The target is a DUF4469 domain-containing protein from Flavobacterium.

Target sequence: MKKFETKIINVTLPAANSTVDSTSIKLPDGKVIGIAQVNTGNTSGEIINLSILNNGNEVLSPSDLSFSKQQPGGGFLNSLRPVDFEGGYEYNIRLSAYTPSRANNITVQVLFAVVTNQDSSKC

Starting antibody Fv, numbered sequentially along each chain: VH: EVQLQQFGAELVKPGASVKISCKASGYNFTRSIMDWVKQSHGKSLEWIGDIRPSIDVTVYNQKFKGKATLTVDKSSSTAYMELRSLTSEDTAIYYCARRVNQRLAHWGQGTSVTVSS VL: DIVMTQSPSSLSVSAGEKVTMSCKSSQSLYNSNSDKNKLAWYQQKPGQPPKLLISGASTRESGVPDRFTGSGSGTDFTLTISSVQAEDLAVYYCQNSLTQYLTFGAGTKLELK

A model of the two together, with the target as the first chain:
Amino acid sequence: MKKFETKIINVTLPAANSTVDSTSIKLPDGKVIGIAQVNTGNTSGEIINLSILNNGNEVLSPSDLSFSKQQPGGGFLNSLRPVDFEGGYEYNIRLSAYTPSRANNITVQVLFAVVTNQDSSKC
Amino acid sequence: EVQLQQFGAELVKPGASVKISCKASGYNFTRSIMDWVKQSHGKSLEWIGDIRPSIDVTVYNQKFKGKATLTVDKSSSTAYMELRSLTSEDTAIYYCARRVNQRLAHWGQGTSVTVSS
Amino acid sequence: DIVMTQSPSSLSVSAGEKVTMSCKSSQSLYNSNSDKNKLAWYQQKPGQPPKLLISGASTRESGVPDRFTGSGSGTDFTLTISSVQAEDLAVYYCQNSLTQYLTFGAGTKLELK
């Protein structure tokens, strides 16, 4: 029997003297099948790359926040950016910009959708 | 085991170009960031830039824009740096290194570039 | 750019002595998302590439002896070797690991008398 779990983490890219910021999260055992983000503070509309790394390996290559915007319509899973990587590890969630400063802190909330396996007869 | 193989020495003339290589093994080359670092004789380390093979994006230290060009060959897991318009100030050891969380966790042995007439 | 300033430029000590070297950054390296100071230390022995020694200001990398201790926060950081051994002859570099634009200190050269 498989279960569905969501995890959320906030990452902030400071307004001044910052081209990158990141934080880490341990994801549940299972398969990560979708992500989405919402953000505040990017009033200039500059490119802010989101990437996800495990031990220096990109499991999600850098791309602007807009590529991980939740799509309207359909069911919840169809509204997420599809991804396919294993949970159960610690992942580094990275924001990076091409400019050293911006008008505001940019705060990004990233949601992960994980299909977990909690069948006790298998454990 | 992560390994970054560089060859030891290049002797070049002023005004020429040189392209040095870094062959990677033991990790997912296309999904990792590769950095290049300059070390002049008896001097500190200077970050040149990084390349992200998965999306073909490079980021350069402003000081090295126009001097260095970073490329990769994904099929051979090899990173390259071309240095152009060489002068005596380019005489240095050049390292490739694998980036993990803004740290350089694995380093090549370095390629010594000597610019002389 | 975050400027990294190391002192002293060199140290000459006898085996078994304790050494302390300083690294200062032009900006705080504290990262509130992770609650860590984003500073790395490297050891470069003669004729070798740099080797990552300490990350997060105080976390030893695998295989690094206990005699190496990183400490400090904000803009002021210290690397301490509690009992210097012959194999510790090297130049030690600190590095800003807060930003993508990596910057290094000028190094502290450790020599043995």
């Amino acid at each position: 029997m498989k279960k569905f779990e969501t995890k959320i983490i906030n990452v902030t890219l400071p307004a001044a003297n910052s081209t990158v910021d990141s934080t880490s999260i341990k994801l549940p055992d299972g398969k990560v099948i979708g992500i989405a983000q919402v953000n505040t503070g990017n009033t200039s509309g500059e490119i802010i790359n989101l990437s996800i790394l495990n031990n220096g390996n990109e499991v999600l290559s850098p791309s602007d926040l807009s590529f991980s915007k939740q799509q309207p319509g359909g069911g919840f899973l169809n509204s997420l950016r599809p991804v396919d990587f294993e949970g159960g590890y610690e992942y580094n969630i990275r924001l990076s910009a091409y400019t050293p400063s911006r008008a505001n802190n940019i705060t990004v909330q990233v949601l992960f959708a994980v299909v977990t396996n909690q069948d006790s007869s298998k454990c | 085991e992560v390994q970054l193989q560089q060859f030891g020495a290049e002797l070049v003339k002023p005004g020429a170009s040189v392209k040095i290589s870094c062959k990677a093994s033991g990790y997912n080359f296309t999904r990792s960031i590769m950095d290049w670092v300059k070390q002049s004789h008896g001097k500190s380390l200077e970050w040149i830039g990084d390349i992200r093979p998965s999306i073909d994006v490079t980021v350069y230290n402003q000081k090295f824009k126009g001097k260095a060009t970073l490329t990769v060959d994904k099929s051979s897991s090899t990173a390259y740096m071309e240095l152009r318009s060489l002068t005596s100030e380019d005489t240095a050891i050049y390292y490739c290194a694998r980036r993990v969380n803004q740290r350089l966790a694995h380093w090549g042995q370095g390629t010594s570039v000597t610019v002389s007439s | 750019d975050i400027v990294m300033t190391q002192s002293p430029s060199s140290l000459s000590v006898s085996a078994g002595e304790k050494v302390t070297m300083s690294c200062k950054s032009s900006q705080s390296l504290y990262n509130s998302n992770s609650d860590k100071n984003k500073l790395a230390w490297y050891q470069q022995k003669p004729g070798q590439p740099p080797k990552l020694l300490i990350s997060g200001a105080s976390t030893r990398e695998s295989g690094v002896p206990d005699r190496f201790t990183g400490s400090g926060s904000g803009t002021d950081f210290t690397l301490t070797i509690s009992s210097v051994q012959a194999e510790d002859l090297a130049v030690y570099y600190c590095q800003n690991s807060l930003t993508q634009y990596l910057t290094f200190g000028a190094g502290t050269k450790l020599e043995l008398k």

All structures and effects on binding described here are computational predictions, not measurements.

Predicted affinity for the target increases sharply after VH R31K, with the starting design as reference. The starting Fv has no reliable placement on the target. With Lys31 in CDR-H1 it gains one, in which this residue lies against target Glu58, pairs with it backbone to backbone and hydrogen-bonds to target Ser61. Arginine is also positive and has the same backbone, so these contacts do not explain the size of the gain. This variant becomes the template.

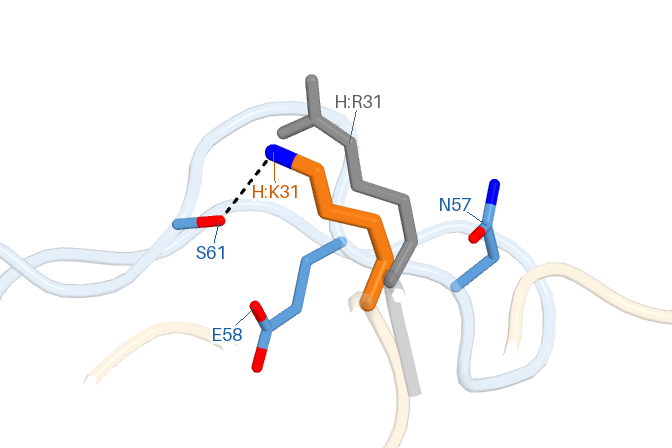
VH R31K beside target Asn57, Glu58 and Ser61, with the old side chain gray, the new one orange and target residues blue. The close-ups each come from a single predicted structure, whose polar contacts are dashed; some don't hold up in repeat predictions, and the text doesn't count them.

Consider VH R98M. Relative to the template, predicted affinity is greatly lowered. Arg98 in CDR-H3 rests against target Gly56 and hydrogen-bonds to the backbone of the Asn55–Gly56 loop. Methionine offers length but no side-chain hydrogen-bond donor, which probably explains why the complex can no longer be modelled with confidence. Arg98 stays.

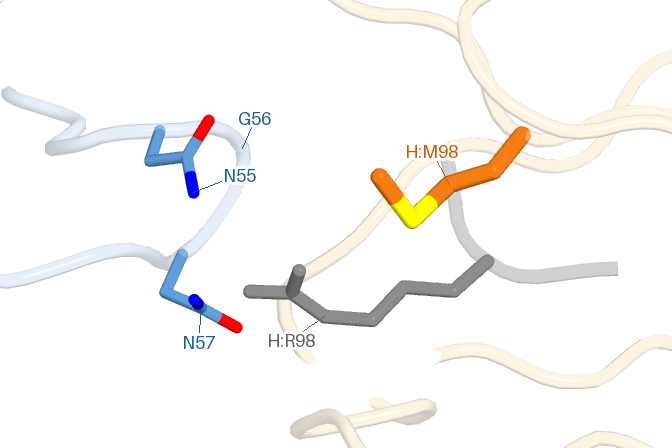
VH R98M with target Asn55, Gly56 and Asn57.

Next comes VH S32T/VL N33G, which is predicted to worsen binding severely. In the template, VH Ser32 in CDR-H1 hydrogen-bonds to the backbone of target Gly56. VL Asn33 in CDR-L1 touches target Val11 and hydrogen-bonds with Thr12, Asp21 and Thr23. Glycine removes the amide side chain, while threonine keeps the hydroxyl but adds a methyl group. Either could account for the variant's uncertain placement, and neither is kept.

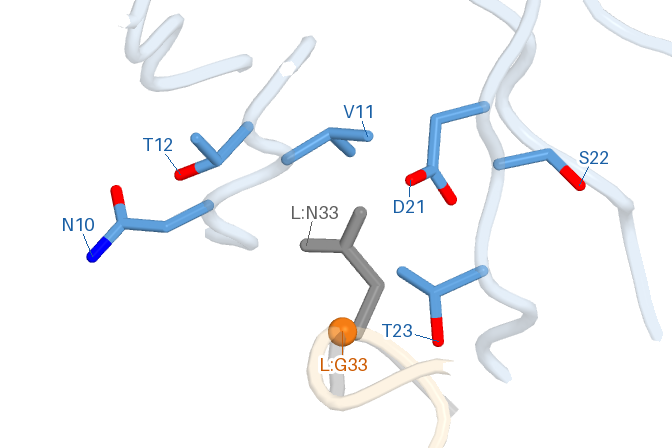
VL N33G overlaid on the template's pose, with target Asn10 to Thr12 and Asp21 to Thr23.

Next to the template, the VH D56E variant is predicted to bind much worse. Asp56 in CDR-H2 has no consistent contact with the target, and glutamate keeps its charge while adding one methylene. The Fv nevertheless loses its defined placement, a result the contacts do not explain. Asp56 is retained.

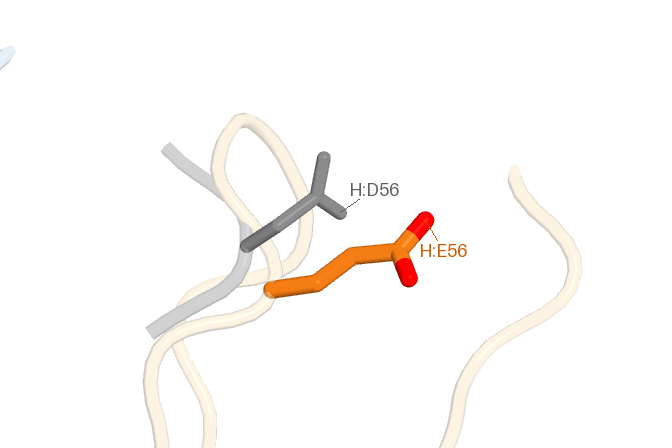
VH D56E overlaid on the template's pose, with no target residue near enough to draw.

For VH N28T/V100I, the model expects binding to fall steeply. Asn28 in CDR-H1 only grazes target Asn57, while Val100 in CDR-H3 sits against target Asn55 and Gly56. Both replacements are modest, yet no dependable complex emerges. The loss cannot be assigned to either change, and the template is unchanged.

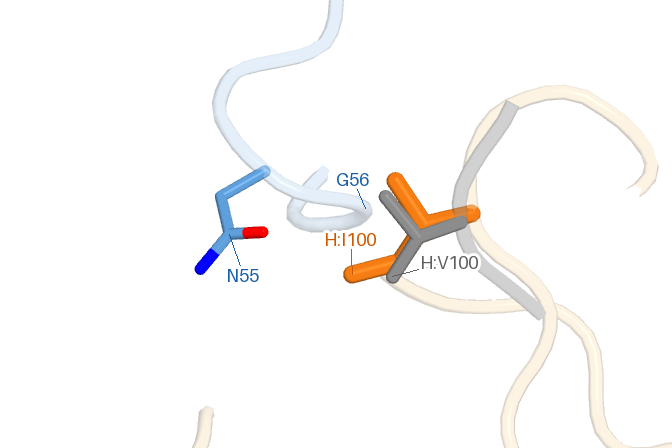
VH V100I overlaid on the template's pose, with target Asn55 and Gly56.

For VH K31P/S54A, predicted binding is far lower. Both positions engage target Glu58, Lys31 through backbone pairing and Ser54 through a hydrogen bond from CDR-H2. Proline has no backbone NH and cannot replace lysine's polar tip, and alanine has no hydroxyl. Weaker attachment around Glu58 is a plausible reason the binding mode becomes uncertain, though the two effects are not separated. Both changes are dropped.

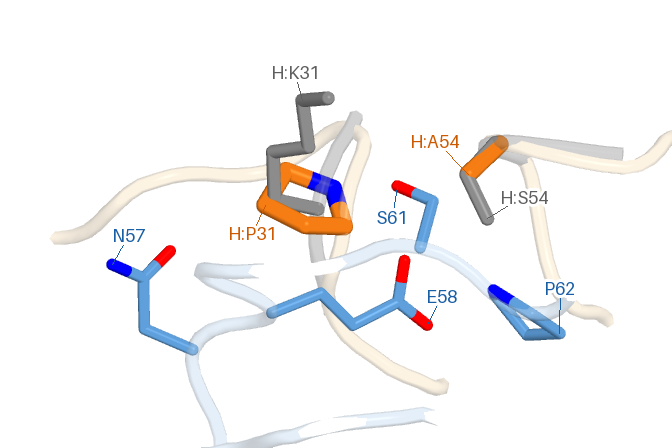
VH K31P/S54A overlaid on the template's pose, with target Asn57, Glu58, Ser61 and Pro62.

Modelled affinity after VL N31G/N33G decreases sharply from that of the template. Both CDR-L1 asparagines hydrogen-bond to target Asp21, and Asn33 also reaches target Val11, Thr12 and Thr23. Glycines remove both amides and may loosen the loop, and the Fv finds no convincing position. Both variants containing N33G fare badly, which suggests that Asn33 matters, although it is never changed alone. The asparagines stay.

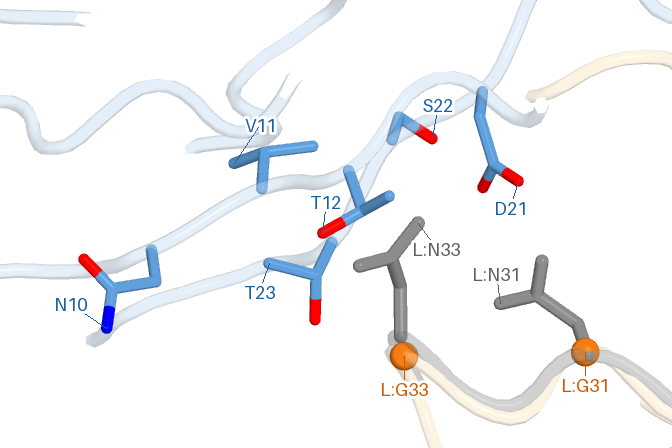
VL N31G/N33G overlaid on the template's pose, with target Asn10 to Thr12 and Asp21 to Thr23.

Consider VH S54L. Predicted affinity is lowered far below the template's. Leucine cannot make the hydrogen bond from Ser54 to target Glu58, and it would put a bulky nonpolar group near a carboxylate. No trustworthy complex is found. This single change supports the inference that position 54 needs a small polar side chain, and it fits the earlier result with alanine. Serine is kept.

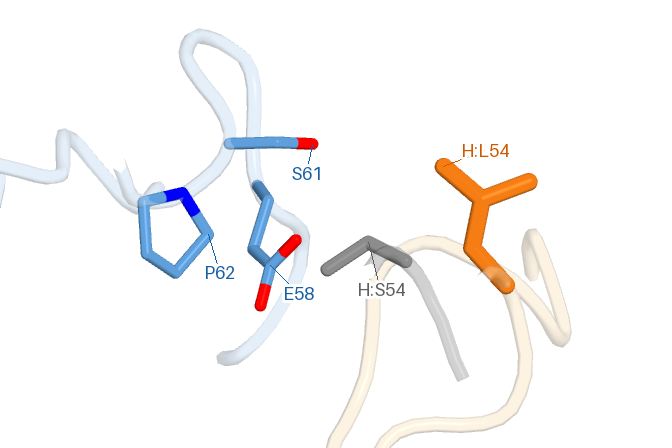
VH S54L overlaid on the template's pose, with target Glu58, Ser61 and Pro62.

The pair VH V57T/A105P tends to improve binding in the model. Val57 in CDR-H2 lies against target Tyr98, a contact that the similarly shaped but more polar threonine does not hold here. Position 105 in CDR-H3 has no regular target contact as either alanine or proline. Elsewhere, VL Gln100 gains a hydrogen bond to target Thr19. Proline may stiffen CDR-H3, but the gain cannot be credited to either change alone. Both enter the template.

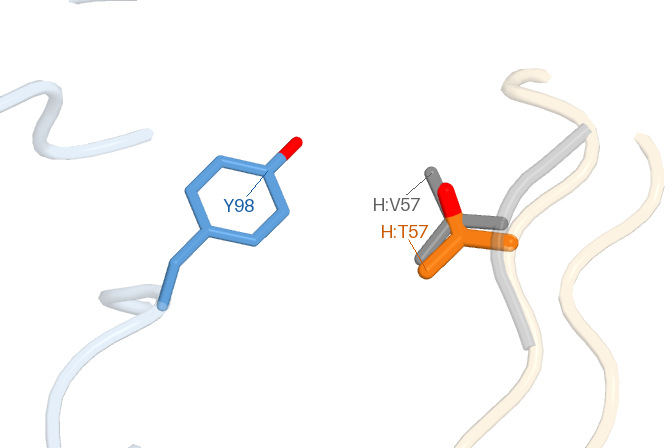
VH V57T with target Tyr98.

Compared with the template, the VH N101T variant is predicted to bind about equally well. Asn101 in CDR-H3 leans on Asn92 in a target strand, and threonine does the same. The contact apparently does not depend on the amide. The template keeps Asn101.

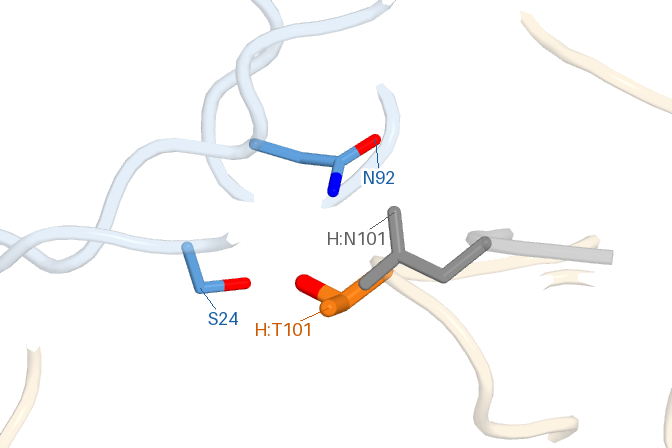
VH N101T with target Ser24 and Asn92.

For VH N28W/R52K, the model expects binding to hold. Tryptophan at 28 merely brushes target Asn57, as asparagine does, so its large ring adds little. Arg52 in CDR-H2 sits close to target Arg94, an unfavorable pairing of positive charges. Lysine is still positive but makes no persistent target contact. VH Ser32 and Arg98 gain hydrogen bonds to target Asn57, without a net benefit. Neither change is adopted.

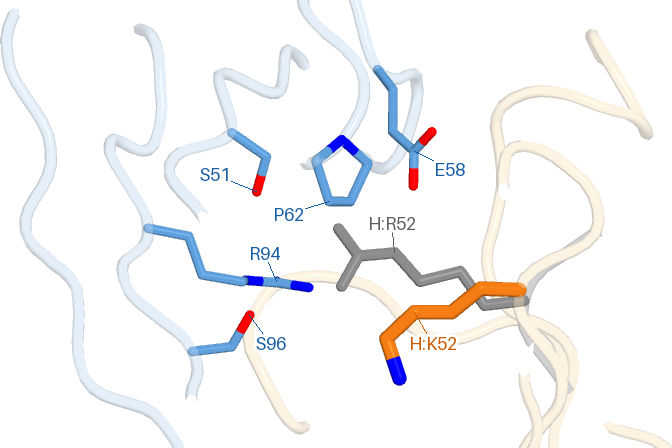
VH R52K with target Ser51, Glu58, Pro62, Arg94 and Ser96.

For VH N101E, predicted binding is steady. Glutamate keeps the contact with target Asn92 and adds a hydrogen bond to target Ser24, while VL Asn33 loses its bond to the backbone of target Thr12. The gain and loss may offset each other. Position 101 seems to accept polar side chains of varied size, and the template stays as it is.

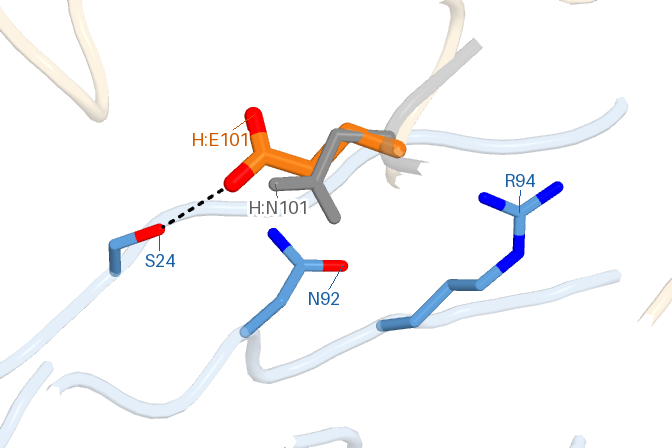
VH N101E with target Ser24, Asn92 and Arg94.

With the template as reference, computed affinity after VH R52L increases. Leucine removes the positive charge next to target Arg94 and makes only glancing contact with target Ser51 and Glu58. The Fv shifts, so that VH Ile33 settles against target Leu53 and Arg94, and VH Ser32 hydrogen-bonds to target Asn57. In exchange, VH Lys31 lets go of target Ser61, VH Arg98 no longer rests on Gly56, and VL Asn31 loses its bond to Asp21.

Relief of charge repulsion, with closer nonpolar contact nearby, is the likely benefit. That would fit the lack of gain in the variant with lysine, which keeps the charge. Leu52 joins the template.

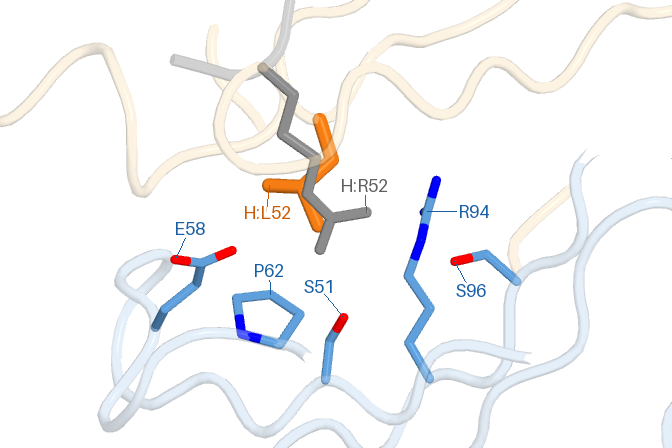
VH R52L with target Ser51, Glu58, Pro62, Arg94 and Ser96.

Consider VH V59T. Relative to the template, predicted affinity is essentially neither raised nor lowered. Val59 in CDR-H2 touches target Val20, and threonine preserves that contact. Their shared branched shape seems sufficient, with no evident benefit from the hydroxyl. Val59 remains.

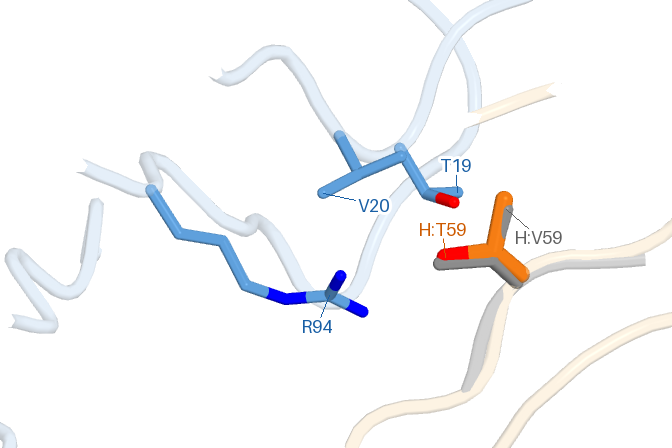
VH V59T with target Thr19, Val20 and Arg94.

The combination VH K31R/VL Q100I tends to leave modelled binding alone. VH Arg31 keeps lysine's contacts with target Glu58 and adds a hydrogen bond to its backbone, so the starting residue appears acceptable in this setting. In CDR-L3, VL Ile100 still touches target Val20 but gives up glutamine's hydrogen bond to that backbone and its contact with Asp21. VL Tyr101 also loses a bond to target Ser18. The effects may cancel, and neither change is carried forward.

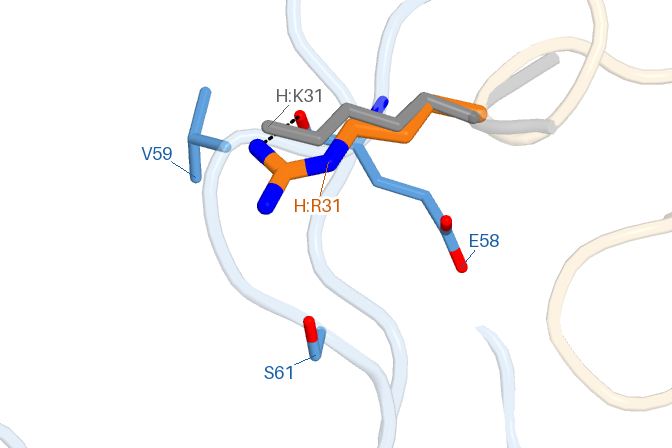
VH K31R with target Glu58, Val59 and Ser61.

Against the template, the VH P53I/VL Q100P variant is predicted to bind better. VH position 53 in CDR-H2 makes no lasting target contact before or after. VL Pro100 loses the hydrogen bond to target Val20 but, unlike isoleucine, stays against both Val20 and Asp21. VH Leu52 now meets target Pro62, and new hydrogen bonds join VL Asn33 to target Thr23 and VL Tyr101 to the backbone of target Thr19. VH Ser32 loses its bonds to target Gly56 and Asn57, and VH Ile55 its bond to target Tyr98.

Removing a proline from one loop and adding one to another may reshape both for a better fit, though their contributions are not separable. Both changes pass into the template.

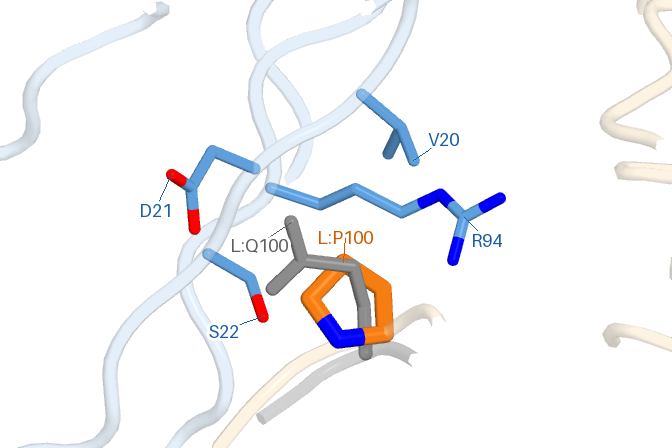
VL Q100P with target Val20, Asp21, Ser22 and Arg94.

For VH V100I, the model expects binding to hold at about the template's level. Valine touches target Asn55, and the larger isoleucine also reaches Gly56, to no clear advantage. The earlier loss with VH N28T/V100I may therefore reflect N28T or the different template. Val100 is kept.

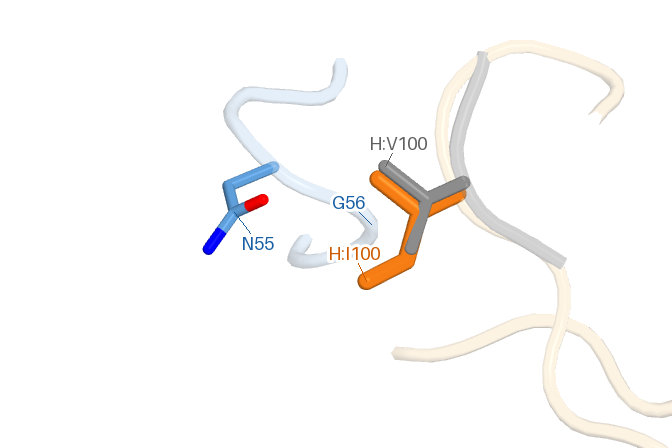
VH V100I with target Asn55 and Gly56.

The best design overall carries VH R31K/R52L/P53I/V57T/A105P and VL Q100P. It has a confidently modelled interface and is predicted to bind far better than the starting Fv.

Final sequence: VH: EVQLQQFGAELVKPGASVKISCKASGYNFTKSIMDWVKQSHGKSLEWIGDILISIDTTVYNQKFKGKATLTVDKSSSTAYMELRSLTSEDTAIYYCARRVNQRLPHWGQGTSVTVSS VL: DIVMTQSPSSLSVSAGEKVTMSCKSSQSLYNSNSDKNKLAWYQQKPGQPPKLLISGASTRESGVPDRFTGSGSGTDFTLTISSVQAEDLAVYYCQNSLTPYLTFGAGTKLELK

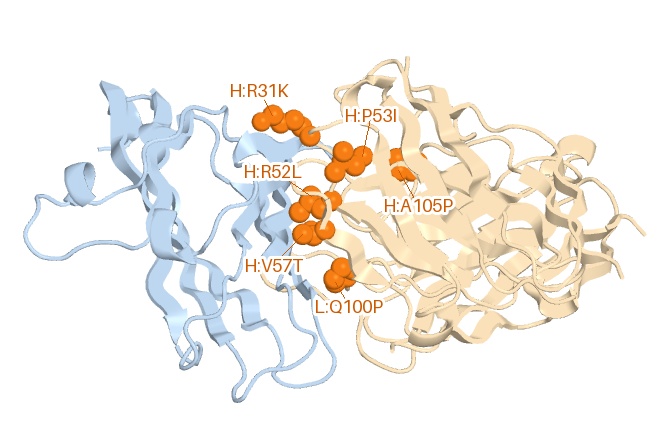
The final complex, with the target pale blue, the binder pale orange and side chains that differ from the start as orange spheres.

The predictions favor a binder that meets the target's Asn55–Glu58 stretch with hydrogen bonds. VH Lys31 pairs with the backbone of Glu58 and reaches Ser61, the small hydroxyl side chain of VH Ser54 bonds to Glu58, and the long donor side chain of VH Arg98 engages Asn55 and Asn57.

Around target Arg94, they favor an uncharged residue at VH 52, alongside the salt bridge from VH Asp50 and nonpolar contact from VH Ile33, although VH Arg99 still leaves a positive charge nearby. VH Leu52 and Ile55 cover target Pro62, and VH Thr57 touches Tyr98 in the final complex. On the light-chain side, VL Asn31 and Asn33 supply polar partners for target Thr23, and VL Lys36 and Lys38 form salt bridges with Glu90. Target Val20 is covered by VL Pro100, VL Tyr101 and VH Val59.

The predictions argue against nonpolar replacements at VH 54 and 98, positive charge at VH 52 and glutamate at VH 56. With less certainty, since they occur only in combination, they also disfavor proline at VH 31 and glycines at VL 31 and 33. VH 59 and 101, and VH 100 in the final design, tolerate the changes tried without a predicted gain.